# Side-chain swaps in a minibinder against the bacterial molybdopterin synthase sulfur carrier subunit

The target is the sulfur carrier subunit of bacterial molybdopterin synthase.

Target sequence: MGRQHAPRAHRRRARARGGLVAVLRLFASAREAAGTARDEIPGGTVDAVLDVARQRYGDGFAAVLDTCRVWVNGEPADGGDAVGADDEVAVLPPVSGGA

Starting minibinder, the first template: SREEVLEKLKEKMERLKEYAKKATFESLAKIAKDEEGGRLFRTKDGFEGYFIQRDENTVELIAKAPNGEEFSYEIRKAQ

Predicted complex (target, then binder):
């Protein structure tokens, strides 16, 4: 990660004090279904973040999401777990469905 | 302590292995080619996990500790 960055990142952080965002990372088939590998979504709980993702990406993504594991900051997560600024919600592909 | 770091590093490597055993090789390779150099996670206390595709039949799992120590483990595609 060392040298960064760059892009327009300096002003791309969460909205001001009232609207913090979590980073959603989408891998493999979840990335393909959403059409993007990354998004920023208002924080709250894991379930709230995923509900916004379902709304943004539609029913095809929602079906894929139902088969994926969800981790927060590298730990398996429950839907009620809190997430906010600087948290990373990872949607990881199914563990048993594809040969 | 350093012993605690090593134990956590082993735990993170076991998490990577458990995921890799349940996933197809194709899924591992796709994750390894995703953004951020194949990084799957970064914990709040600074541990990271990666999948790195070394060649068409090999993915390497890497667990890194915040102090720079790391473990690696090789998964080869079934012939």
């Amino acid at each position: 990660m060392g040298r960064q960055h760059a892009p327009r990142a300096h002003r791309r952080r969460a909205r001001a004090r009232g609207g913090l965002v979590a980073v959603l990372r989408l891998f493999a088939s979840a990335r393909e279904a959403a059409g993007t590998a990354r998004d920023e979504i208002p924080g709250g709980t894991v379930d709230a973040v995923l509900d916004v993702a379902r709304q943004r990406y539609g029913d095809g993504f929602a079906a894929v999401l139902d088969t994926c594991r969800v981790w927060v900051n590298g730990e398996p997560a429950d839907g009620g777990d809190a997430v906010g600024a600087d948290d990373e919600v990872a949607v990881l592909p199914p563990v048993s469905g594809g040969a | 302590s350093r012993e605690e770091v090593l134990e956590k590093l082993k735990e993170k490597m076991e998490r990577l292995k458990e995921y890799a055993k349940k996933a197809t090789f194709e899924s591992l390779a796709k994750i390894a080619k995703d953004e951020e150099g194949g990084r799957l996670f970064r914990t709040k206390d600074g541990f990271e996990g990666y999948f790195i595709q070394r060649d068409e039949n090999t993915v390497e799992l890497i667990a890194k500790a915040p102090n720079g120590e790391e473990f690696s483990y090789e998964i080869r595609k079934a012939q």

All structures and effects on binding are computed estimates, untested by experiment.

## E35K and R42V

The binder's loop residue Glu35 rests against target Ala37, while its strand residue Arg42 only grazes target Asn73 and Glu88. This candidate is predicted to be strongly affinity-lowering, and the template stays. No reliable pose emerges. Lys35 may be repelled by the target's nearby arginines, but the two effects cannot be separated.

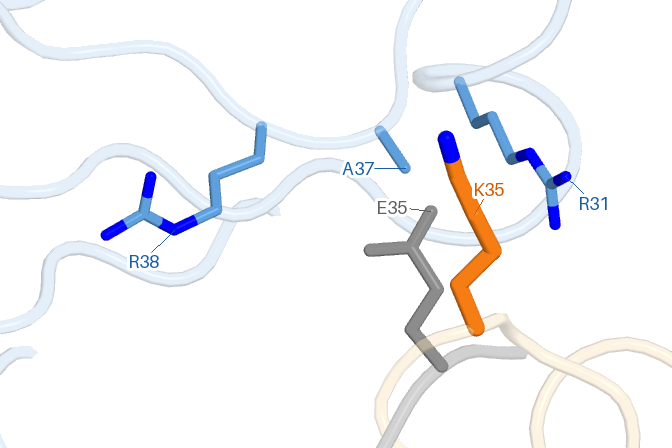
E35K overlaid on the template's pose near target Arg31, Ala37 and Arg38, with the old side chain gray, the new orange and target residues blue. The close-ups each come from a single predicted structure, whose polar contacts are dashed; some don't hold up in repeat predictions, and the text doesn't count them.

## D34G, R39E and K44R

In the binder's loops, Asp34 contacts target Phe27, Ala28 and Arg31. Arg39 forms a backbone hydrogen bond with target Arg25 and a salt bridge with Glu88, and Lys44 meets target Asn73 and Asp87. These swaps seem highly unfavorable to modeled binding and are dropped. The binder finds no dependable placement, perhaps because Gly34 cannot pair with Arg31 and Glu39 would repel Glu88.

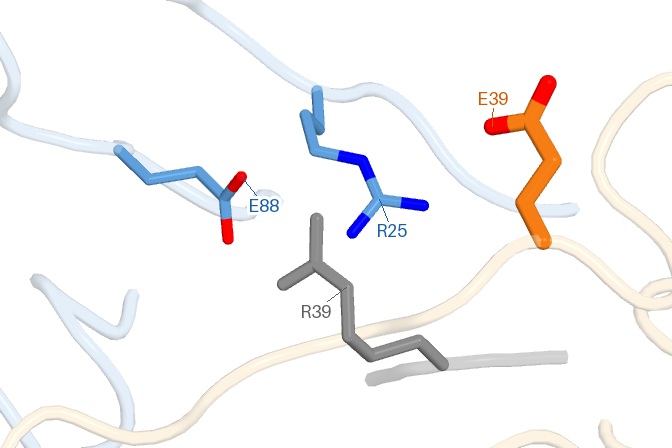
R39E overlaid on the template's pose beside target Arg25 and Glu88.

## R39Y and R42Q

Binder Arg39 pairs with target Glu88, whereas binder Arg42 is peripheral. The model indicates severely impaired binding, so the template stands. The pose is uncertain. Both swaps remove positive charge near Glu88, a plausible shared cause.

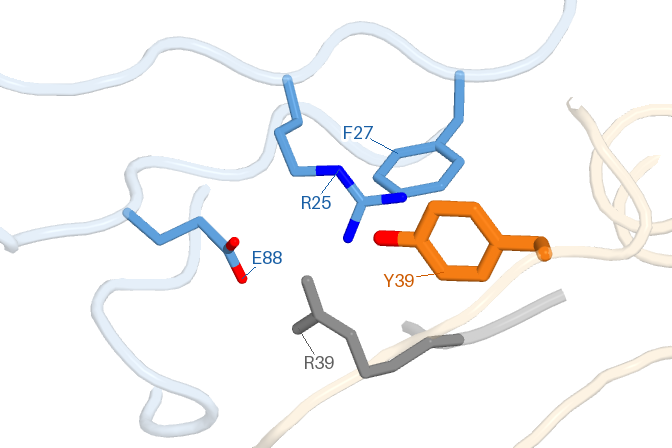
R39Y overlaid on the template's pose among target Arg25, Phe27 and Glu88.

## K22Y and R39E

Lys22, in the binder's first helix, leans on target Val95 near the like-charged Arg69, and binder Arg39 bridges to target Glu88. The candidate is predicted to lower affinity sharply and is set aside without a credible pose. Arg39 replacement recurs in these losses, which implicates it without clearing Tyr22.

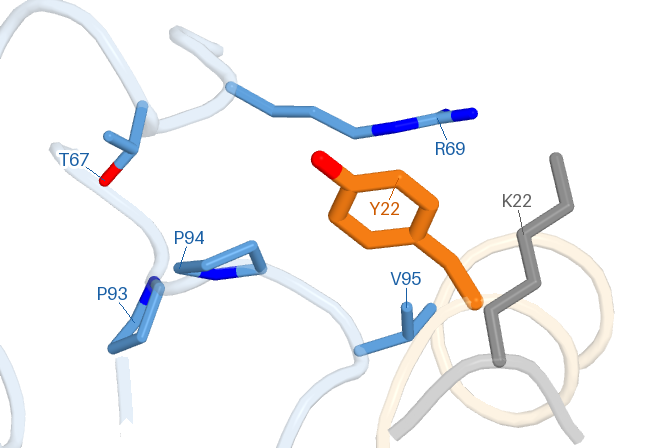
K22Y near target Arg69, Pro93, Pro94 and Val95.

## K12R, K30E and L40I

Among the binder's helical residues, Lys12 pairs with target Glu75, and Lys30 touches target Ala28 and pairs with Glu32. Its strand residue Leu40 skims several target residues, including Phe27 and Trp71. Together the swaps appear favorable to predicted binding, and all enter the template.

Arg12 keeps its salt bridge and adds a hydrogen bond to the target's Gly74 backbone, while Ile40 settles against Phe27. Glu30 retains only Ala28. Elsewhere, binder Glu36 gains a salt bridge with target Arg25, and binder Asp34 loses its bond to Ala28. Added hydrogen bonding and packing may explain the gain, though no swap is isolated.

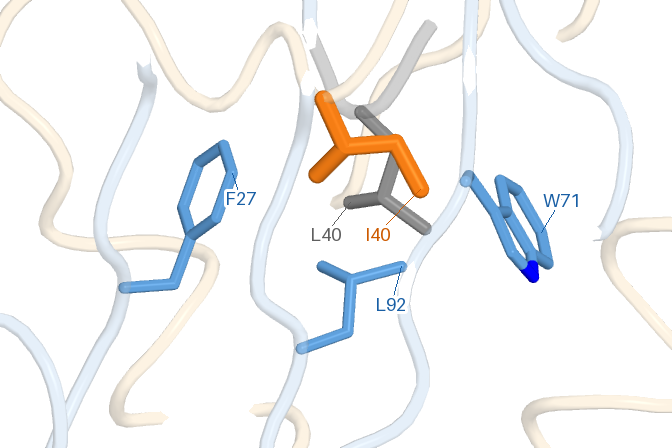
L40I beside target Phe27, Trp71 and Leu92.

## E26P, K33R and F41L

Glu26 and Lys33, in the binder's second helix, have no persistent target contacts, while its strand residue Phe41 lies against target Trp71 and Gly74. Modeling gives greatly impaired binding, and the template is unchanged. No trustworthy pose results. Proline could disturb the helix, or leucine could cover Trp71 less well than an aromatic ring.

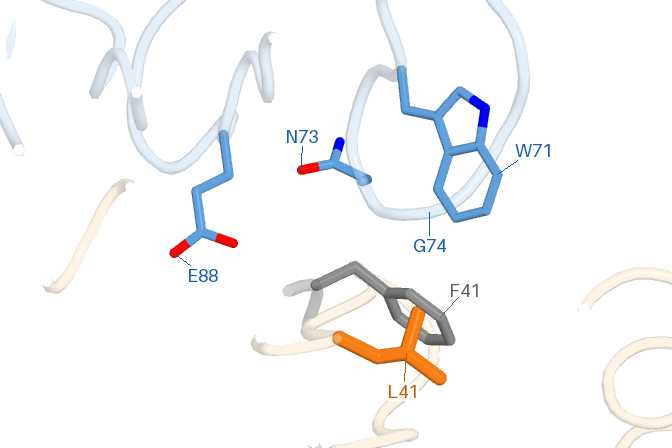
F41L overlaid on the template's pose near target Trp71, Asn73, Gly74 and Glu88.

## G38V

The binder's loop residue Gly38 makes no lasting target contact. G38V is predicted to be strongly affinity-lowering and is discarded. Val38 reaches target Phe27, but binder Asp34 loses that ring, Arg15 leaves target Trp71, and Glu36 loses its bridge to target Arg25. The loop probably needs glycine's small size or backbone freedom.

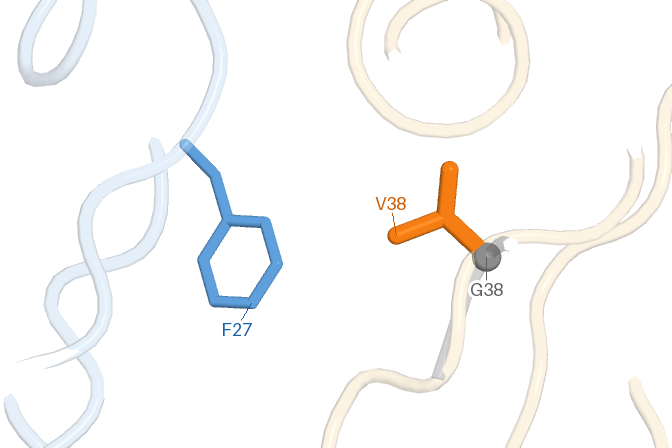
G38V beside target Phe27.

## A23L

Ala23, in the loop following the binder's first helix, has no stable target contact. In the model, A23L seems favorable to binding, and it joins the template. Leu23 brushes target Pro93, Pro94 and Val95. A larger hydrophobic side chain plausibly suits this nonpolar stretch, although such light contact is only a partial explanation.

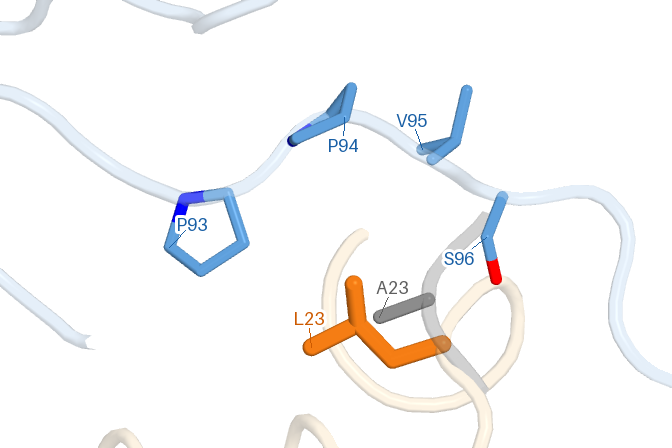
A23L near target Pro93, Pro94, Val95 and Ser96.

## E30L and F41M

In the current template, binder Glu30 touches target Ala28 and holds Arg31 through a salt bridge and a backbone hydrogen bond, despite neighboring Glu32. Binder Phe41 covers target Trp71 and Gly74. Computed binding is much impaired, and neither swap is kept.

Leu30 retains only Ala28, Met41 preserves both contacts, and target Val95 exchanges binder Lys22 for Leu23. Losing Arg31 is a likely cost, but both replacements of Phe41 accompany large declines, so its ring may also matter.

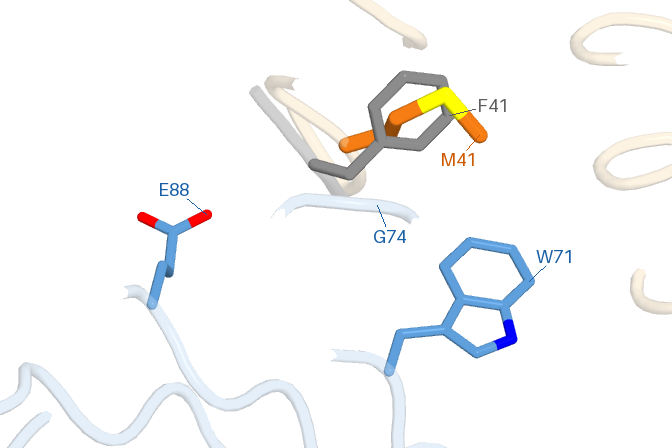
F41M beside target Trp71, Gly74 and Glu88.

## L23P, R39E and K44R

Binder Leu23 skims target Pro93 through Val95, Arg39 pairs with target Glu88, and Lys44 engages target Asn73, Asp87 and the Asp86 backbone. This candidate is predicted to reduce affinity greatly, leaving the template in place. Its pose is unresolved. Repulsion between Glu39 and Glu88 is again plausible, though either accompanying swap could contribute.

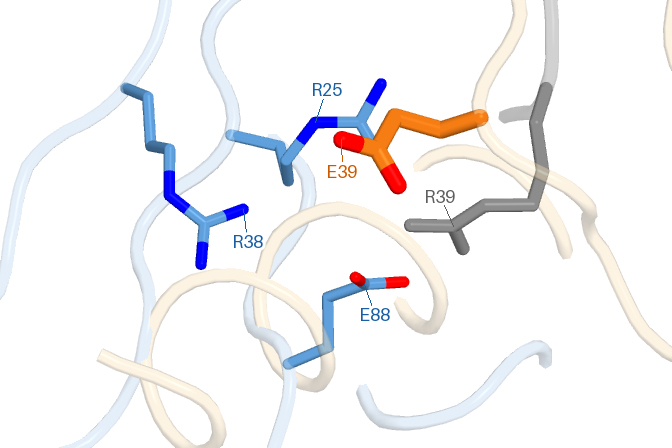
R39E overlaid on the template's pose near target Arg25, Arg38 and Glu88.

## E35Q

Binder Glu35 sits against target Ala37. E35Q appears inconsequential for predicted binding and is not adopted. Gln35 only grazes target Arg25, Leu26, Phe27 and Ala37, suggesting that neither the negative charge nor close packing is essential here.

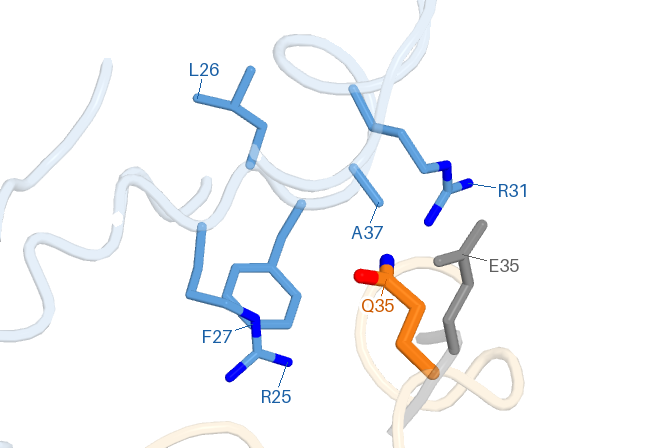
E35Q among target Arg25, Leu26, Phe27, Arg31 and Ala37.

## R15K

Arg15, in the binder's first helix, lies on target Trp71, hydrogen-bonds to the Gly74 backbone and pairs with Glu75. The model reports essentially unaltered binding, and the template keeps arginine. Lys15 retains only the salt bridge, so positive charge may be this position's main contribution.

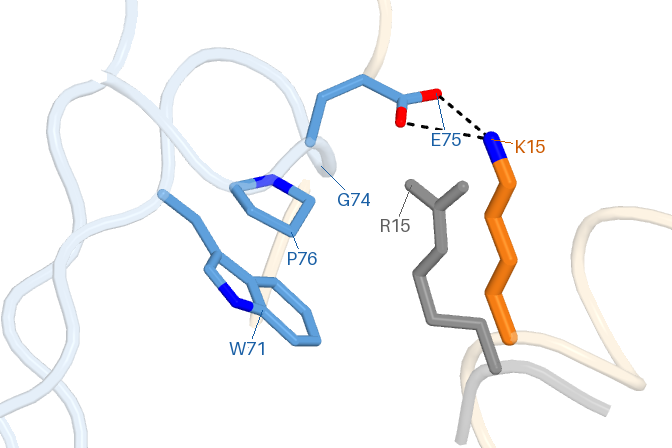
R15K near target Trp71, Gly74, Glu75 and Pro76.

## D34A, E35H and K44W

Binder Asp34 now pairs with target Arg25 and touches Phe27, Glu35 meets target Ala37, and Lys44 engages target Asn73, Asp86 and Asp87. The candidate is predicted to be markedly affinity-lowering and is rejected. Ala34 and His35 keep their packing, but Trp44 holds no steady contact, and binder Glu36 stops packing against Arg25. The lost salt bridges at positions 34 and 44 are the likeliest cause.

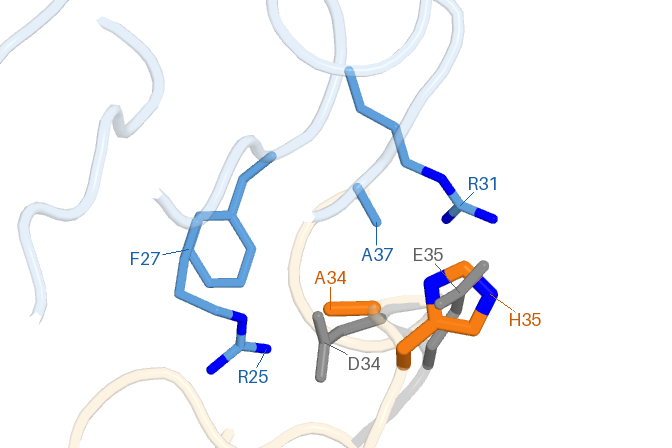
D34A and E35H near target Arg25, Phe27, Arg31 and Ala37.

## E36D

The binder's loop residue Glu36 rests on target Arg25 and forms salt bridges with Arg25 and Arg38, close to the like-charged Glu88. E36D seems to make little difference to modeled binding, and the template is retained. The shorter Asp36 merely brushes Arg25. The contacts do not explain why losing both bridges costs so little.

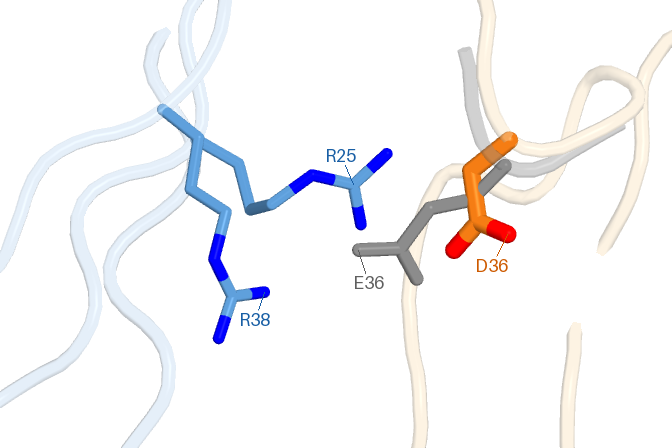
E36D beside target Arg25 and Arg38.

## R12L and E35F

Binder Arg12 bonds to target Gly74 and Glu75, while binder Glu35 touches target Ala37. The model points to heavily impaired binding, so both swaps are dropped. Leu12 has no sustained contact, and Phe35 only skims target Arg25 and Ala37. Binder Asp34 gains a bridge to target Arg31, but Glu36 and Ile40 lose their packing on target Arg25 and Phe27, respectively. Removing Arg12's polar contacts probably hurts, and the bulk of Phe35 may too.

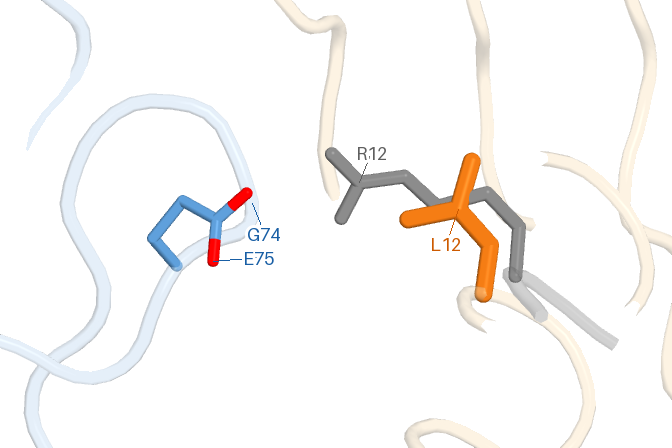
R12L near target Gly74 and Glu75.

## E7R and S27I

Glu7 and Ser27, in the binder's first and second helices, both lack persistent target contacts. This candidate is predicted to be affinity-enhancing and becomes the template. Ile27 packs against target Pro93, Arg7 makes no steady contact, and binder Tyr19 loses target Leu92. The new hydrophobic contact is the more evident explanation, although an indirect effect of Arg7 remains possible.

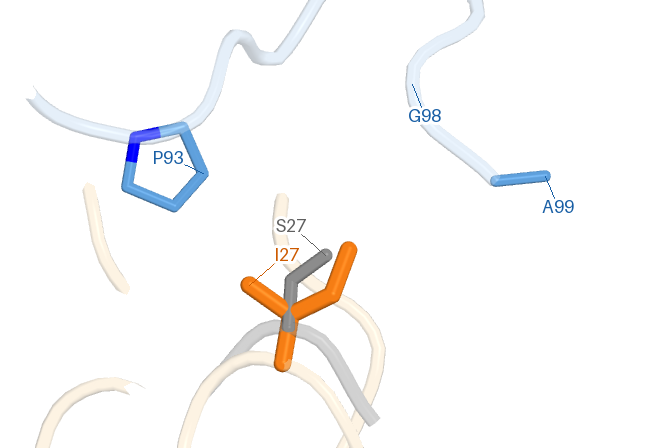
S27I near target Pro93, Gly98 and Ala99.

## The resulting design

The best design carries E7R, K12R, A23L, S27I, K30E and L40I. It is predicted to bind far better than the starting minibinder, with a confidently modeled interface.

Final sequence: SREEVLRKLKERMERLKEYAKKLTFEILAEIAKDEEGGRIFRTKDGFEGYFIQRDENTVELIAKAPNGEEFSYEIRKAQ

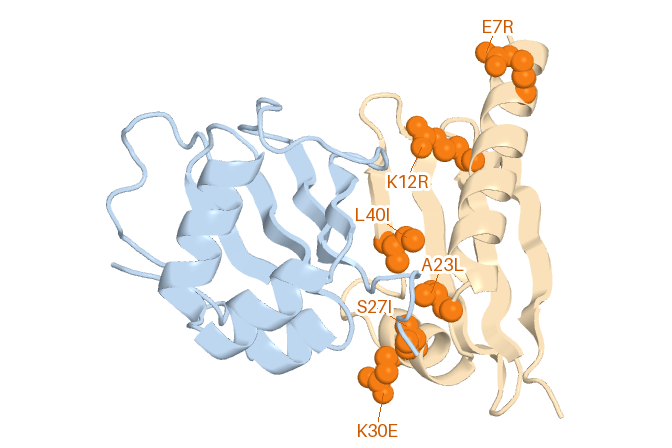
The final complex, with the target pale blue, the binder pale orange and side chains that differ from the start as orange spheres.

## What the target asks of a binder

The predictions favor hydrophobic cover over two target patches. Binder Tyr19, Lys22, Leu23, Ile27 and Ile31 line the stretch from Pro93 to Val95, where larger aliphatic residues at positions 23 and 27 accompany gains. Binder Ile40 and aromatic Phe41 cover Phe27, Trp71 and Gly74 between them.

Around these patches, the predictions favor complementary charges. Binder Arg12 and either arginine or lysine at position 15 face target Glu75, Arg39 faces Glu88, and Lys44 faces Asp87. Acidic binder residues at positions 30 and 34 meet target Arg31 and Arg25. Position 35 tolerates glutamine, and position 36 aspartate.

The models argue against replacing binder Gly38 with a bulky residue such as valine. They also discourage replacing Arg39 or Phe41 and removing charge at positions 12, 30, 34 or 44, although that evidence comes entirely from combined swaps.